User: The target is an HK97 gp10 family phage protein from the Bacillus cereus group, and the binder is an 88-residue minibinder. Where do they meet?

Target sequence: MFTVTTNARKIEQLFRRIATDMEDKGKELIQDVSKEGLRSAVKETPKDTGTLQRGWQLKPLRKVNGEIIGGYGNNVEYMMAVNYGWLAYGKGAFHTGYYMIEKSDAAMRVYSQKRMKKLIKEVIG

Starting binder: MKEKSFFSEESNIKFLKKVRKELKELGISEKKIKKVLKVLLKYLYLAQMKIEDFPEGEEEKGIGVRVPLKVPKKMLEKLEKIVKEKDK

Co-folded model of the target and the binder:
Amino acid sequence: MFTVTTNARKIEQLFRRIATDMEDKGKELIQDVSKEGLRSAVKETPKDTGTLQRGWQLKPLRKVNGEIIGGYGNNVEYMMAVNYGWLAYGKGAFHTGYYMIEKSDAAMRVYSQKRMKKLIKEVIG
Amino acid sequence: MKEKSFFSEESNIKFLKKVRKELKELGISEKKIKKVLKVLLKYLYLAQMKIEDFPEGEEEKGIGVRVPLKVPKKMLEKLEKIVKEKDK
Repeated sequence: MFTVTTNARKIEQLFRRIATDMEDKGKELIQDVSKEGLRSAVKETPKDTGTLQRGWQLKPLRKVNGEIIGGYGNNVEYMMAVNYGWLAYGKGAFHTGYYMIEKSDAAMRVYSQKRMKKLIKEVIG
Repeated sequence: MKEKSFFSEESNIKFLKKVRKELKELGISEKKIKKVLKVLLKYLYLAQMKIEDFPEGEEEKGIGVRVPLKVPKKMLEKLEKIVKEKDK
């Protein structure tokens, strides 16, 4: 029995290694983007609410239906009211929200796009 | 001060430049190498951010960040197709 290695086999082996490395890069990306989101959420939180600021935490990575999921959240009981504001019962009064979640979502998306553009410039030109 | 990121720009640049070099050594045309690198970059930054409720808390709110685990399989199919294309 003899084994023949060709360029086709070498290319297949290279792509399988790349696929393995890309899985790890996906985990790294989730952690990087989640940390940026966390920092933004803390920044957007009213400073006189230290309990709320300390409530932002990274979520552990988890596998759900063929996906890796990370992120961050806050379980302080009044976080929702601070984020969205408060509506009086049927009277139409409004309490302006701080929208920490929505602002940090936007910041994460900008951050990810900047990282992508820099990689394209450095690697492809 | 920003905490040091686990995901290094230098690490990604080195990774992609190594892939470029290895493909070149295997005789893959520069045109195909650029297509391969674009596919890798697309799959590297496929995170789909959305606001979602977490299962452990009724009042908890946050953002989930997702990447498909089966991305490497579809990526491999695309890469193989690119390499098998006829050069012009």

Expert: The site spans several target helices and an exposed strand edge. All structures and outcomes here are computed predictions, not measurements. Each variant is built on and compared with the current lead, initially the starting binder. Residues belong to the binder unless I call them the target's.

User: Is E9D+V65I an upgrade?

Expert: No, more of a predicted sidegrade. On the first helix, the shorter D9 keeps a salt bridge to target R115 but loses target K118. On the second strand, I65 keeps its backbone pairing and trades target I30 for target V33, S34 and M108. Gains and losses may cancel.

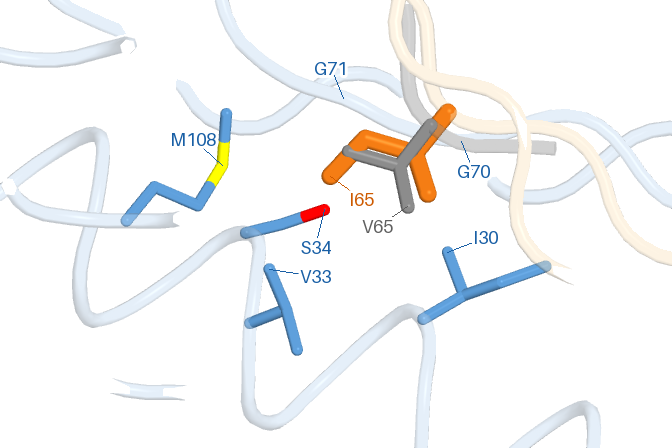
V65I beside target I30, V33, S34 and M108, with the old side chain gray, the new orange and target residues blue. These views use one predicted model apiece and draw its polar contacts as dashes; the discussion ignores those that don't recur across predictions.

User: Consider M49L+K61E. Does it raise, lower, or preserve binding?

Expert: It is predicted to preserve it. Loop residue 49 gives up its hold on target M108 and R109. Position 61, despite its reversed charge, still lies against target M79 and M80 and pairs with target N74 through the backbone.

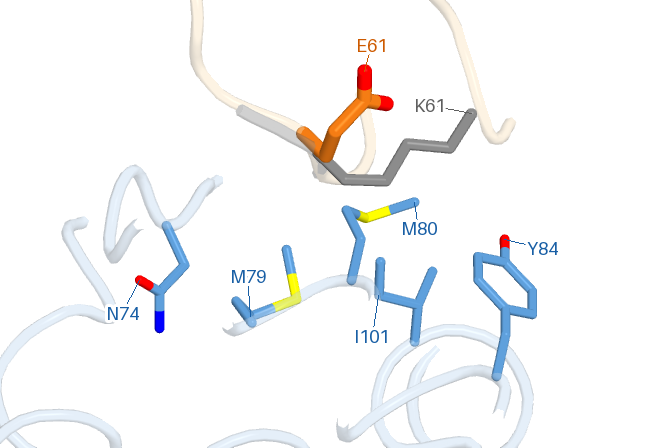
K61E near target N74, M79 and M80.

User: Any binding penalty from L23I+F54E?

Expert: Yes, a predicted penalty. In the first helix, L23 rests on target L14, which isoleucine only grazes. The F54 ring covers target K59 and Y72, whereas glutamate finds no lasting partner. Either loss of packing could contribute.

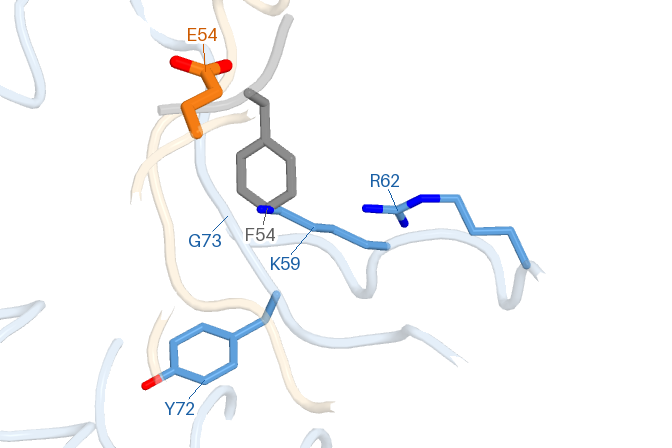
F54E near target K59 and Y72.

User: E56Q+R66K would impair recognition of the target. True?

Expert: Not true; modelled recognition stays steady. Loop position 56 has no stable contact either way. K66 still leans on target I69 but lacks arginine's salt bridge to target E67, suggesting that this bridge is dispensable.

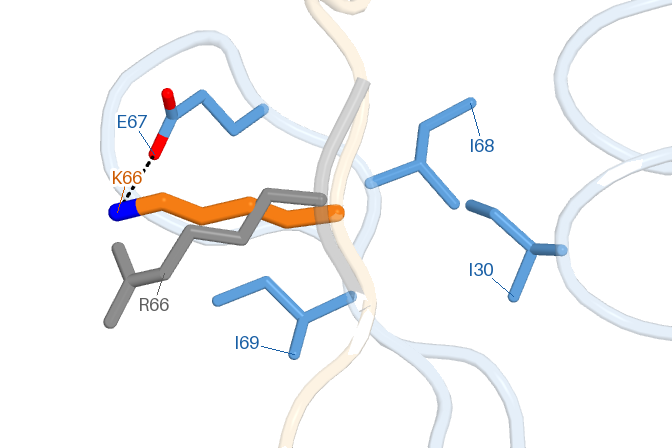
R66K beside target E67 and I69.

User: Is M49R+F54E an upgrade?

Expert: No, a sidegrade in the predictions. R49 merely brushes target R109, where methionine packed and hydrogen-bonded, and E54 again loses the ring's contacts. The binder shifts, adding hydrogen bonds from S5 and S8 to target Y111 and R115, which may compensate. F54 therefore seems replaceable in some settings.

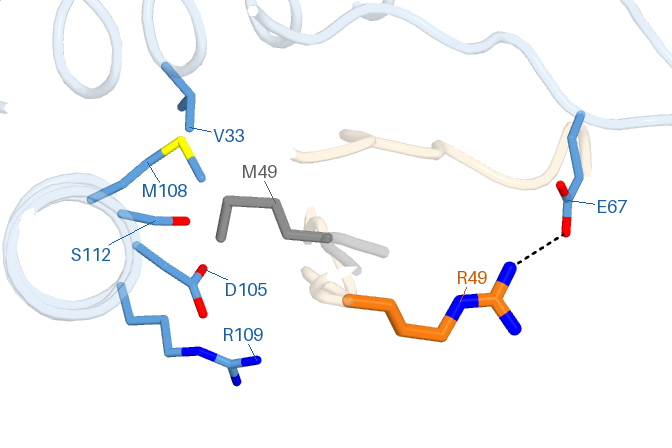
M49R near target M108 and R109.

User: Does L76P+L79E raise, lower, or preserve binding?

Expert: It lowers predicted binding sharply. Both third-helix leucines sit against target F15, and the variant has no reliable bound arrangement. Proline may disrupt the helix, while glutamate would bring charge to a hydrophobic patch; their effects cannot be separated.

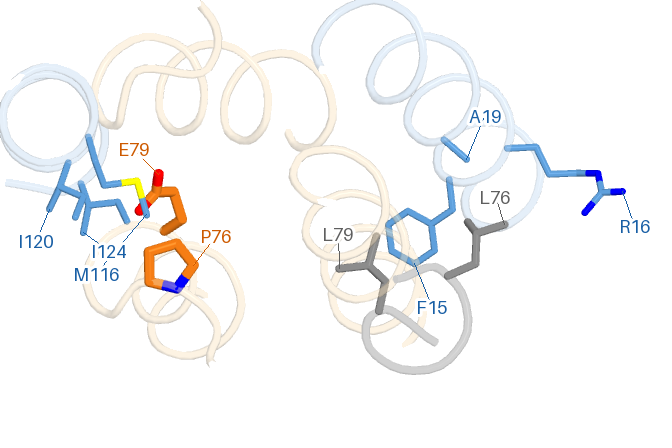
L76P+L79E laid onto the earlier design's pose, near target F15, R16 and A19.

User: Any binding penalty from F6V+L79V?

Expert: Yes, a computed penalty. F6, in the opening loop, skims target E28 and Q31, and valine loses even that. V79 still reaches target F15, though perhaps less snugly than leucine. Elsewhere, I28 loses contact with target I11.

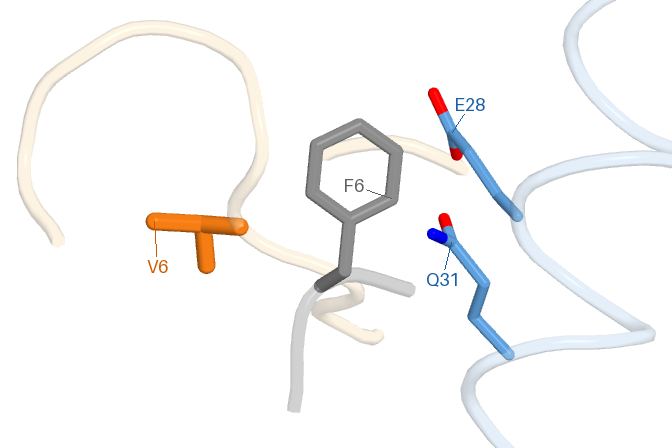
F6V near target E28 and Q31.

User: Q48S+M75L would impair recognition. True?

Expert: Not true; predicted recognition improves, and this becomes the current lead. Loop position 48 has no steady partner before or after, and third-helix L75 loses methionine's contact with target M22, so the changed residues' contacts don't explain the gain. It may be indirect: S8 now hydrogen-bonds to target D32 and binder F15 meets target I18, although other contacts disappear.

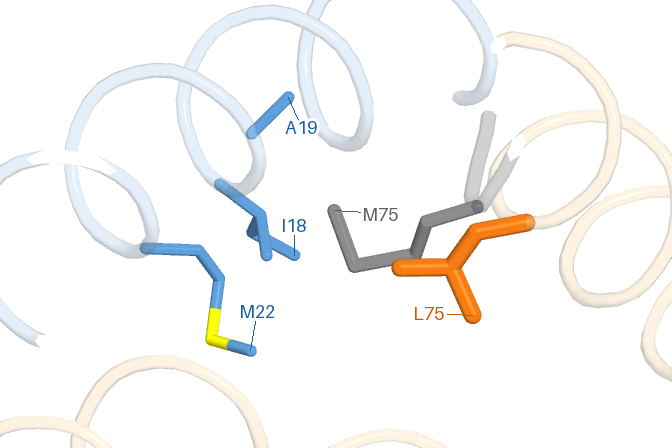
M75L near target I18, A19 and M22.

User: Is K50I+L69F an upgrade?

Expert: No, a predicted sidegrade. Position 50, on the first strand, stays unengaged. L69 only grazes the target's strand in the current lead, whereas F69 nestles against target G26 and I30 and pairs with the backbone of target I68. Lost contacts with target K59 and E67 may offset that.

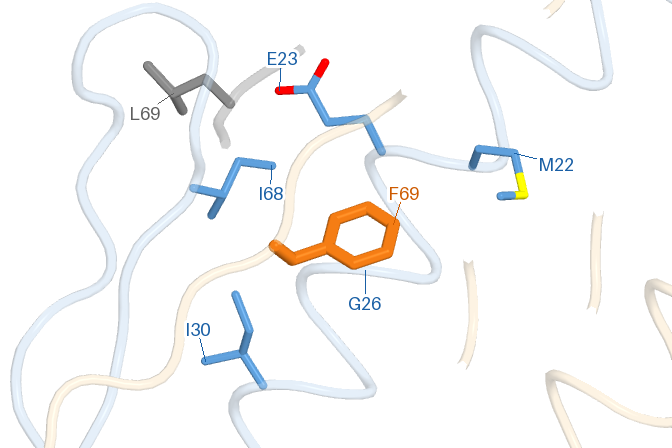
L69F near target G26, I30 and I68, with the old binder laid onto the new pose.

User: Consider Y43N+L46F. Does binding rise, fall, or hold?

Expert: It is predicted to fall. Second-helix position 43 brushes target M22 as either residue, and loop position 46 has no steady contact in either design. The contacts leave this loss unexplained.

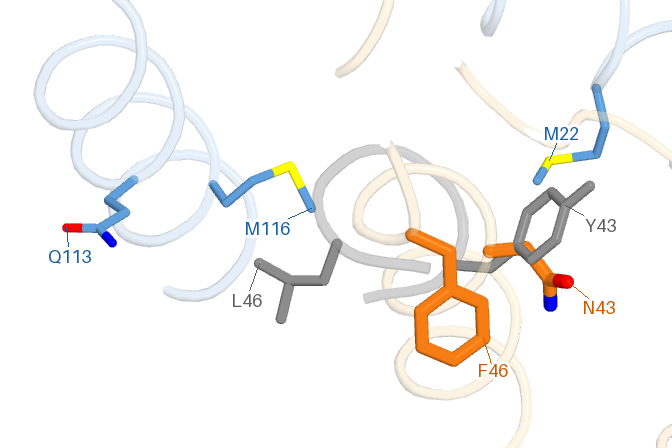
Y43N+L46F near target M22, Q113 and M116.

User: Any binding penalty from L46F+K50I?

Expert: Yes, a modelled penalty. This time F46 gains packing against target Q113 and M116, while position 50 remains unengaged and S11 loses its hydrogen bond to target E28. Both variants containing L46F fare worse, which casts suspicion on it without isolating it.

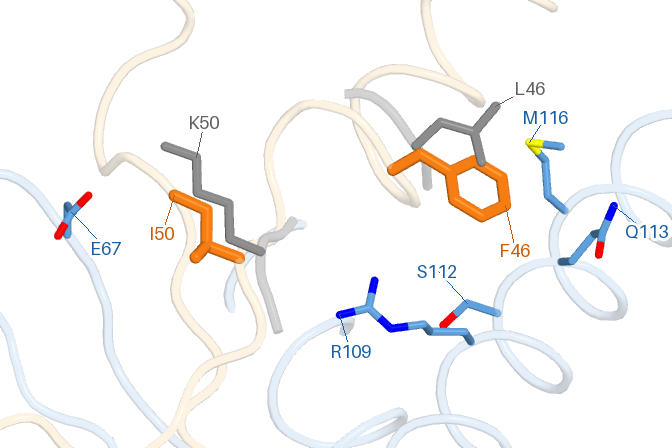
L46F+K50I near target R109, Q113 and M116.

User: I63F+L69Y would impair recognition. True?

Expert: Not true; predicted recognition holds steady. On the second strand, F63 keeps isoleucine's contact with target I101 and adds target M79 and M80. Y69 replaces leucine's glancing contacts by covering target G26, L29 and I30 and hydrogen-bonding to the backbone of target M22. Both rings seem to fit, without a net benefit.

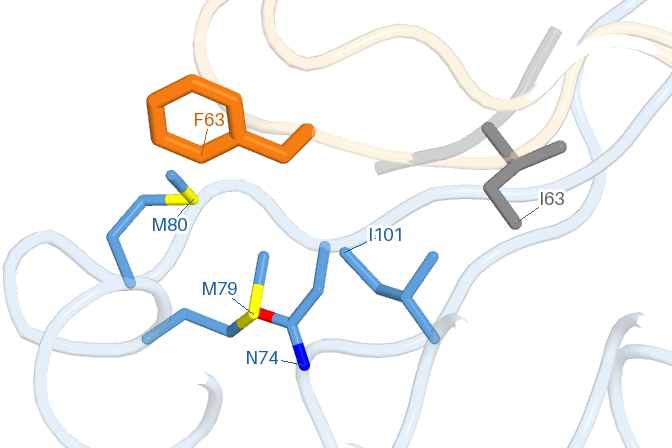
I63F near target M79, M80 and I101, with the old binder laid onto the new pose.

User: Is L69F+L76K an upgrade?

Expert: Yes, a predicted upgrade, and it becomes the current lead. F69 again settles on target G26 and I30, where glycine plausibly leaves room for a ring. L76 touched target F15 and A19; K76 keeps the former and forms a salt bridge with target E12, despite the nearby positive charge of target R16. Lysine offers both a hydrocarbon stem and a charged tip. Since L69F brought no gain alongside K50I, K76 may matter, but neither change appears alone.

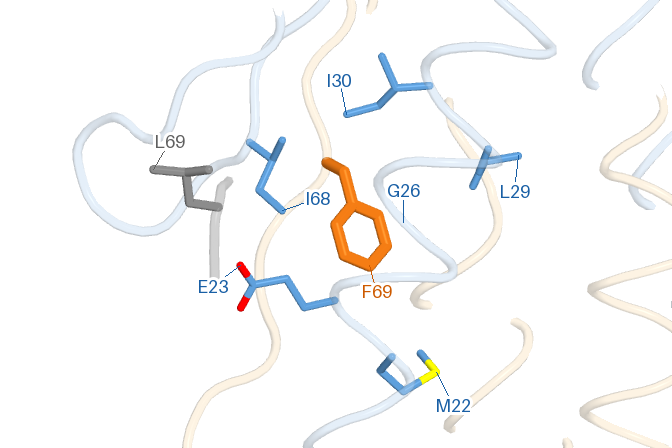
L69F beside target G26, L29, I30 and I68, with the old binder laid onto the new pose.

User: Consider E9T+Y45I. Does it raise, lower, or preserve binding?

Expert: It preserves computed binding. T9 still touches target K118 but loses the salt bridge to it, along with packing on target R115. In the loop, I45 meets target M116 as tyrosine did. Neither the charge nor the ring appears essential.

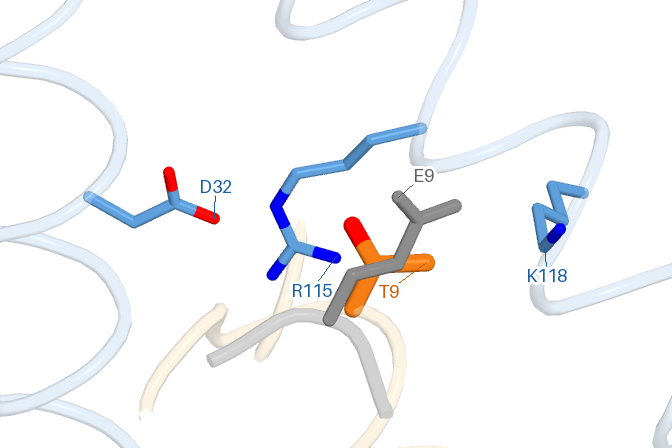
E9T near target R115 and K118.

User: Any binding penalty from L23D+E56D?

Expert: Yes, a large predicted penalty. L23 fits against target L14 and F15, and aspartate holds neither. D56, in a previously unengaged position, gains a salt bridge to target K59, but the binder shifts and E9 loses target R115 and K118. Placing charge at a hydrophobic contact is the likelier cause.

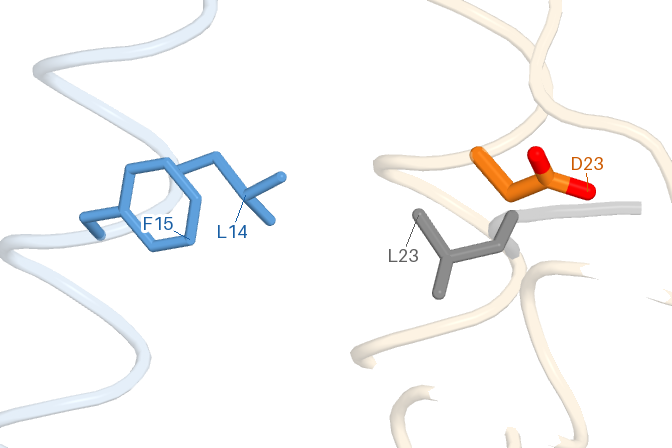
L23D near target L14 and F15.

User: E60T+L79M would impair recognition. True?

Expert: Not true; recognition is expected to stay steady. T60 loses the loop's hydrogen bond to target N75. M79 keeps leucine's contact with target F15 and also reaches target I18, suggesting that another long hydrophobic side chain suits this spot.

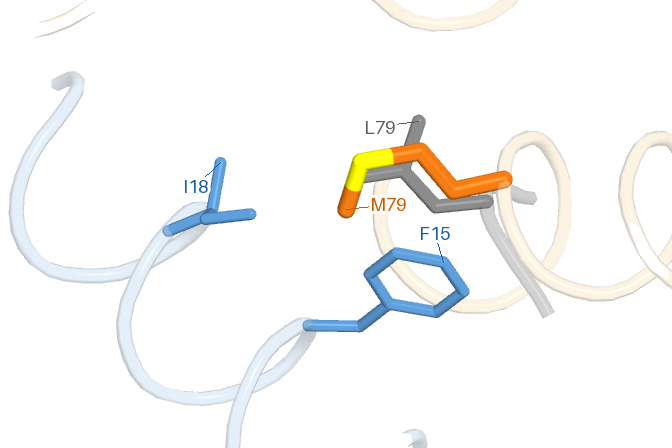
L79M beside target F15 and I18.

User: Is S11N+P72M an upgrade?

Expert: No, a predicted downgrade. In the first helix, S11 hydrogen-bonds to target K25 and E28, whereas asparagine only skims the lysine. P72 rests on target M22, and methionine loses that contact. Proline's rigidity may also help shape the loop following the second strand.

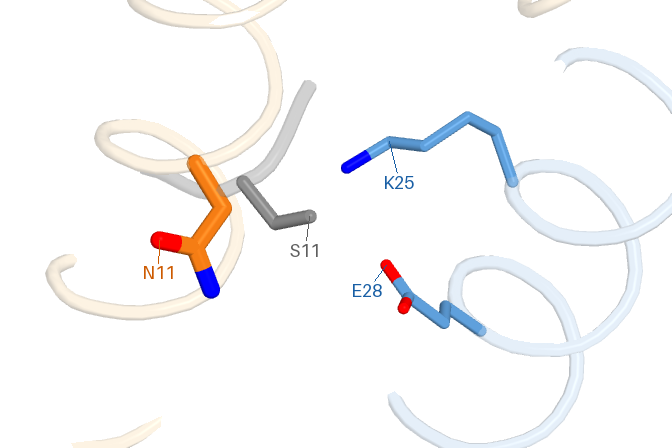
S11N near target K25 and E28.

User: Does I63T+F69H raise, lower, or preserve binding?

Expert: It lowers modelled binding. T63 keeps target M79 but exchanges target Y84 and I101 for target M80, while H69 still occupies phenylalanine's place on target G26 and I30. Both keep their backbone pairing, so the cost plausibly comes from more polar side chains on hydrophobic surfaces.

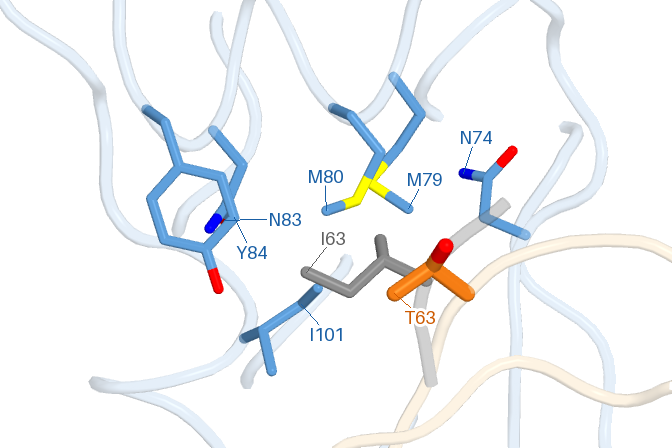
I63T near target M79, M80, Y84 and I101.

User: Any binding penalty from V36W+K38F?

Expert: Yes, a severe predicted penalty. In the second helix, V36 scarcely reaches target F15, and K38 lies against target I124. The variant cannot be placed reliably, so its contacts are unknown. The bulky rings might crowd the interface or disturb the binder's fold.

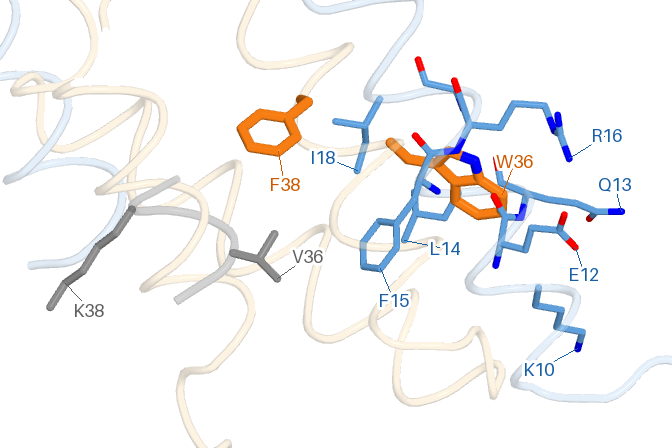
V36W+K38F laid onto the earlier design's pose, near target L14, F15 and I18.

User: Which design comes out best overall?

Expert: The one carrying Q48S+M75L and L69F+L76K. It is predicted to bind far better than the start, with a confidently modelled interface.

Final binder: MKEKSFFSEESNIKFLKKVRKELKELGISEKKIKKVLKVLLKYLYLASMKIEDFPEGEEEKGIGVRVPFKVPKKLKEKLEKIVKEKDK

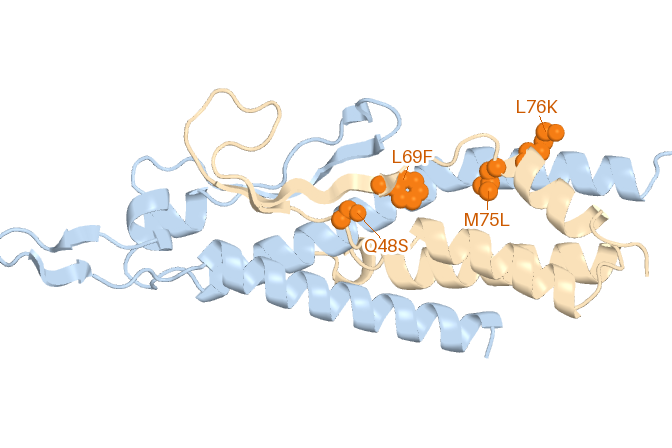
The final complex, with the target pale blue, the binder pale orange and side chains that differ from the start as orange spheres.

User: What does this target want from a binder?

Expert: The predictions favor hydrophobic coverage of its helices. L23, L79 and V83 gather around target F15; binder F15, L40, L44 and P72 surround target M22; and L16, L37 and L41 cover target L119, V123 and I124. Leucine suits position 23, and leucine or methionine suits 79. Among polar contacts, the favored design has serine at 11 for target K25 and E28, and lysine at 76 for target E12.

They also favor backbone pairing along the target's strand, through positions 63, 65, 67, 69 and 71 in the final design. Isoleucine or phenylalanine fits at 63, and phenylalanine or tyrosine at 69. Salt bridges from 9 and 66 look optional.

Because the changes come in pairs, individual blame is an inference. Still, the predictions favor avoiding acidic residues at 23 and 79, proline at 76, phenylalanine at 46, threonine at 63 together with histidine at 69, and bulky aromatics together at 36 and 38.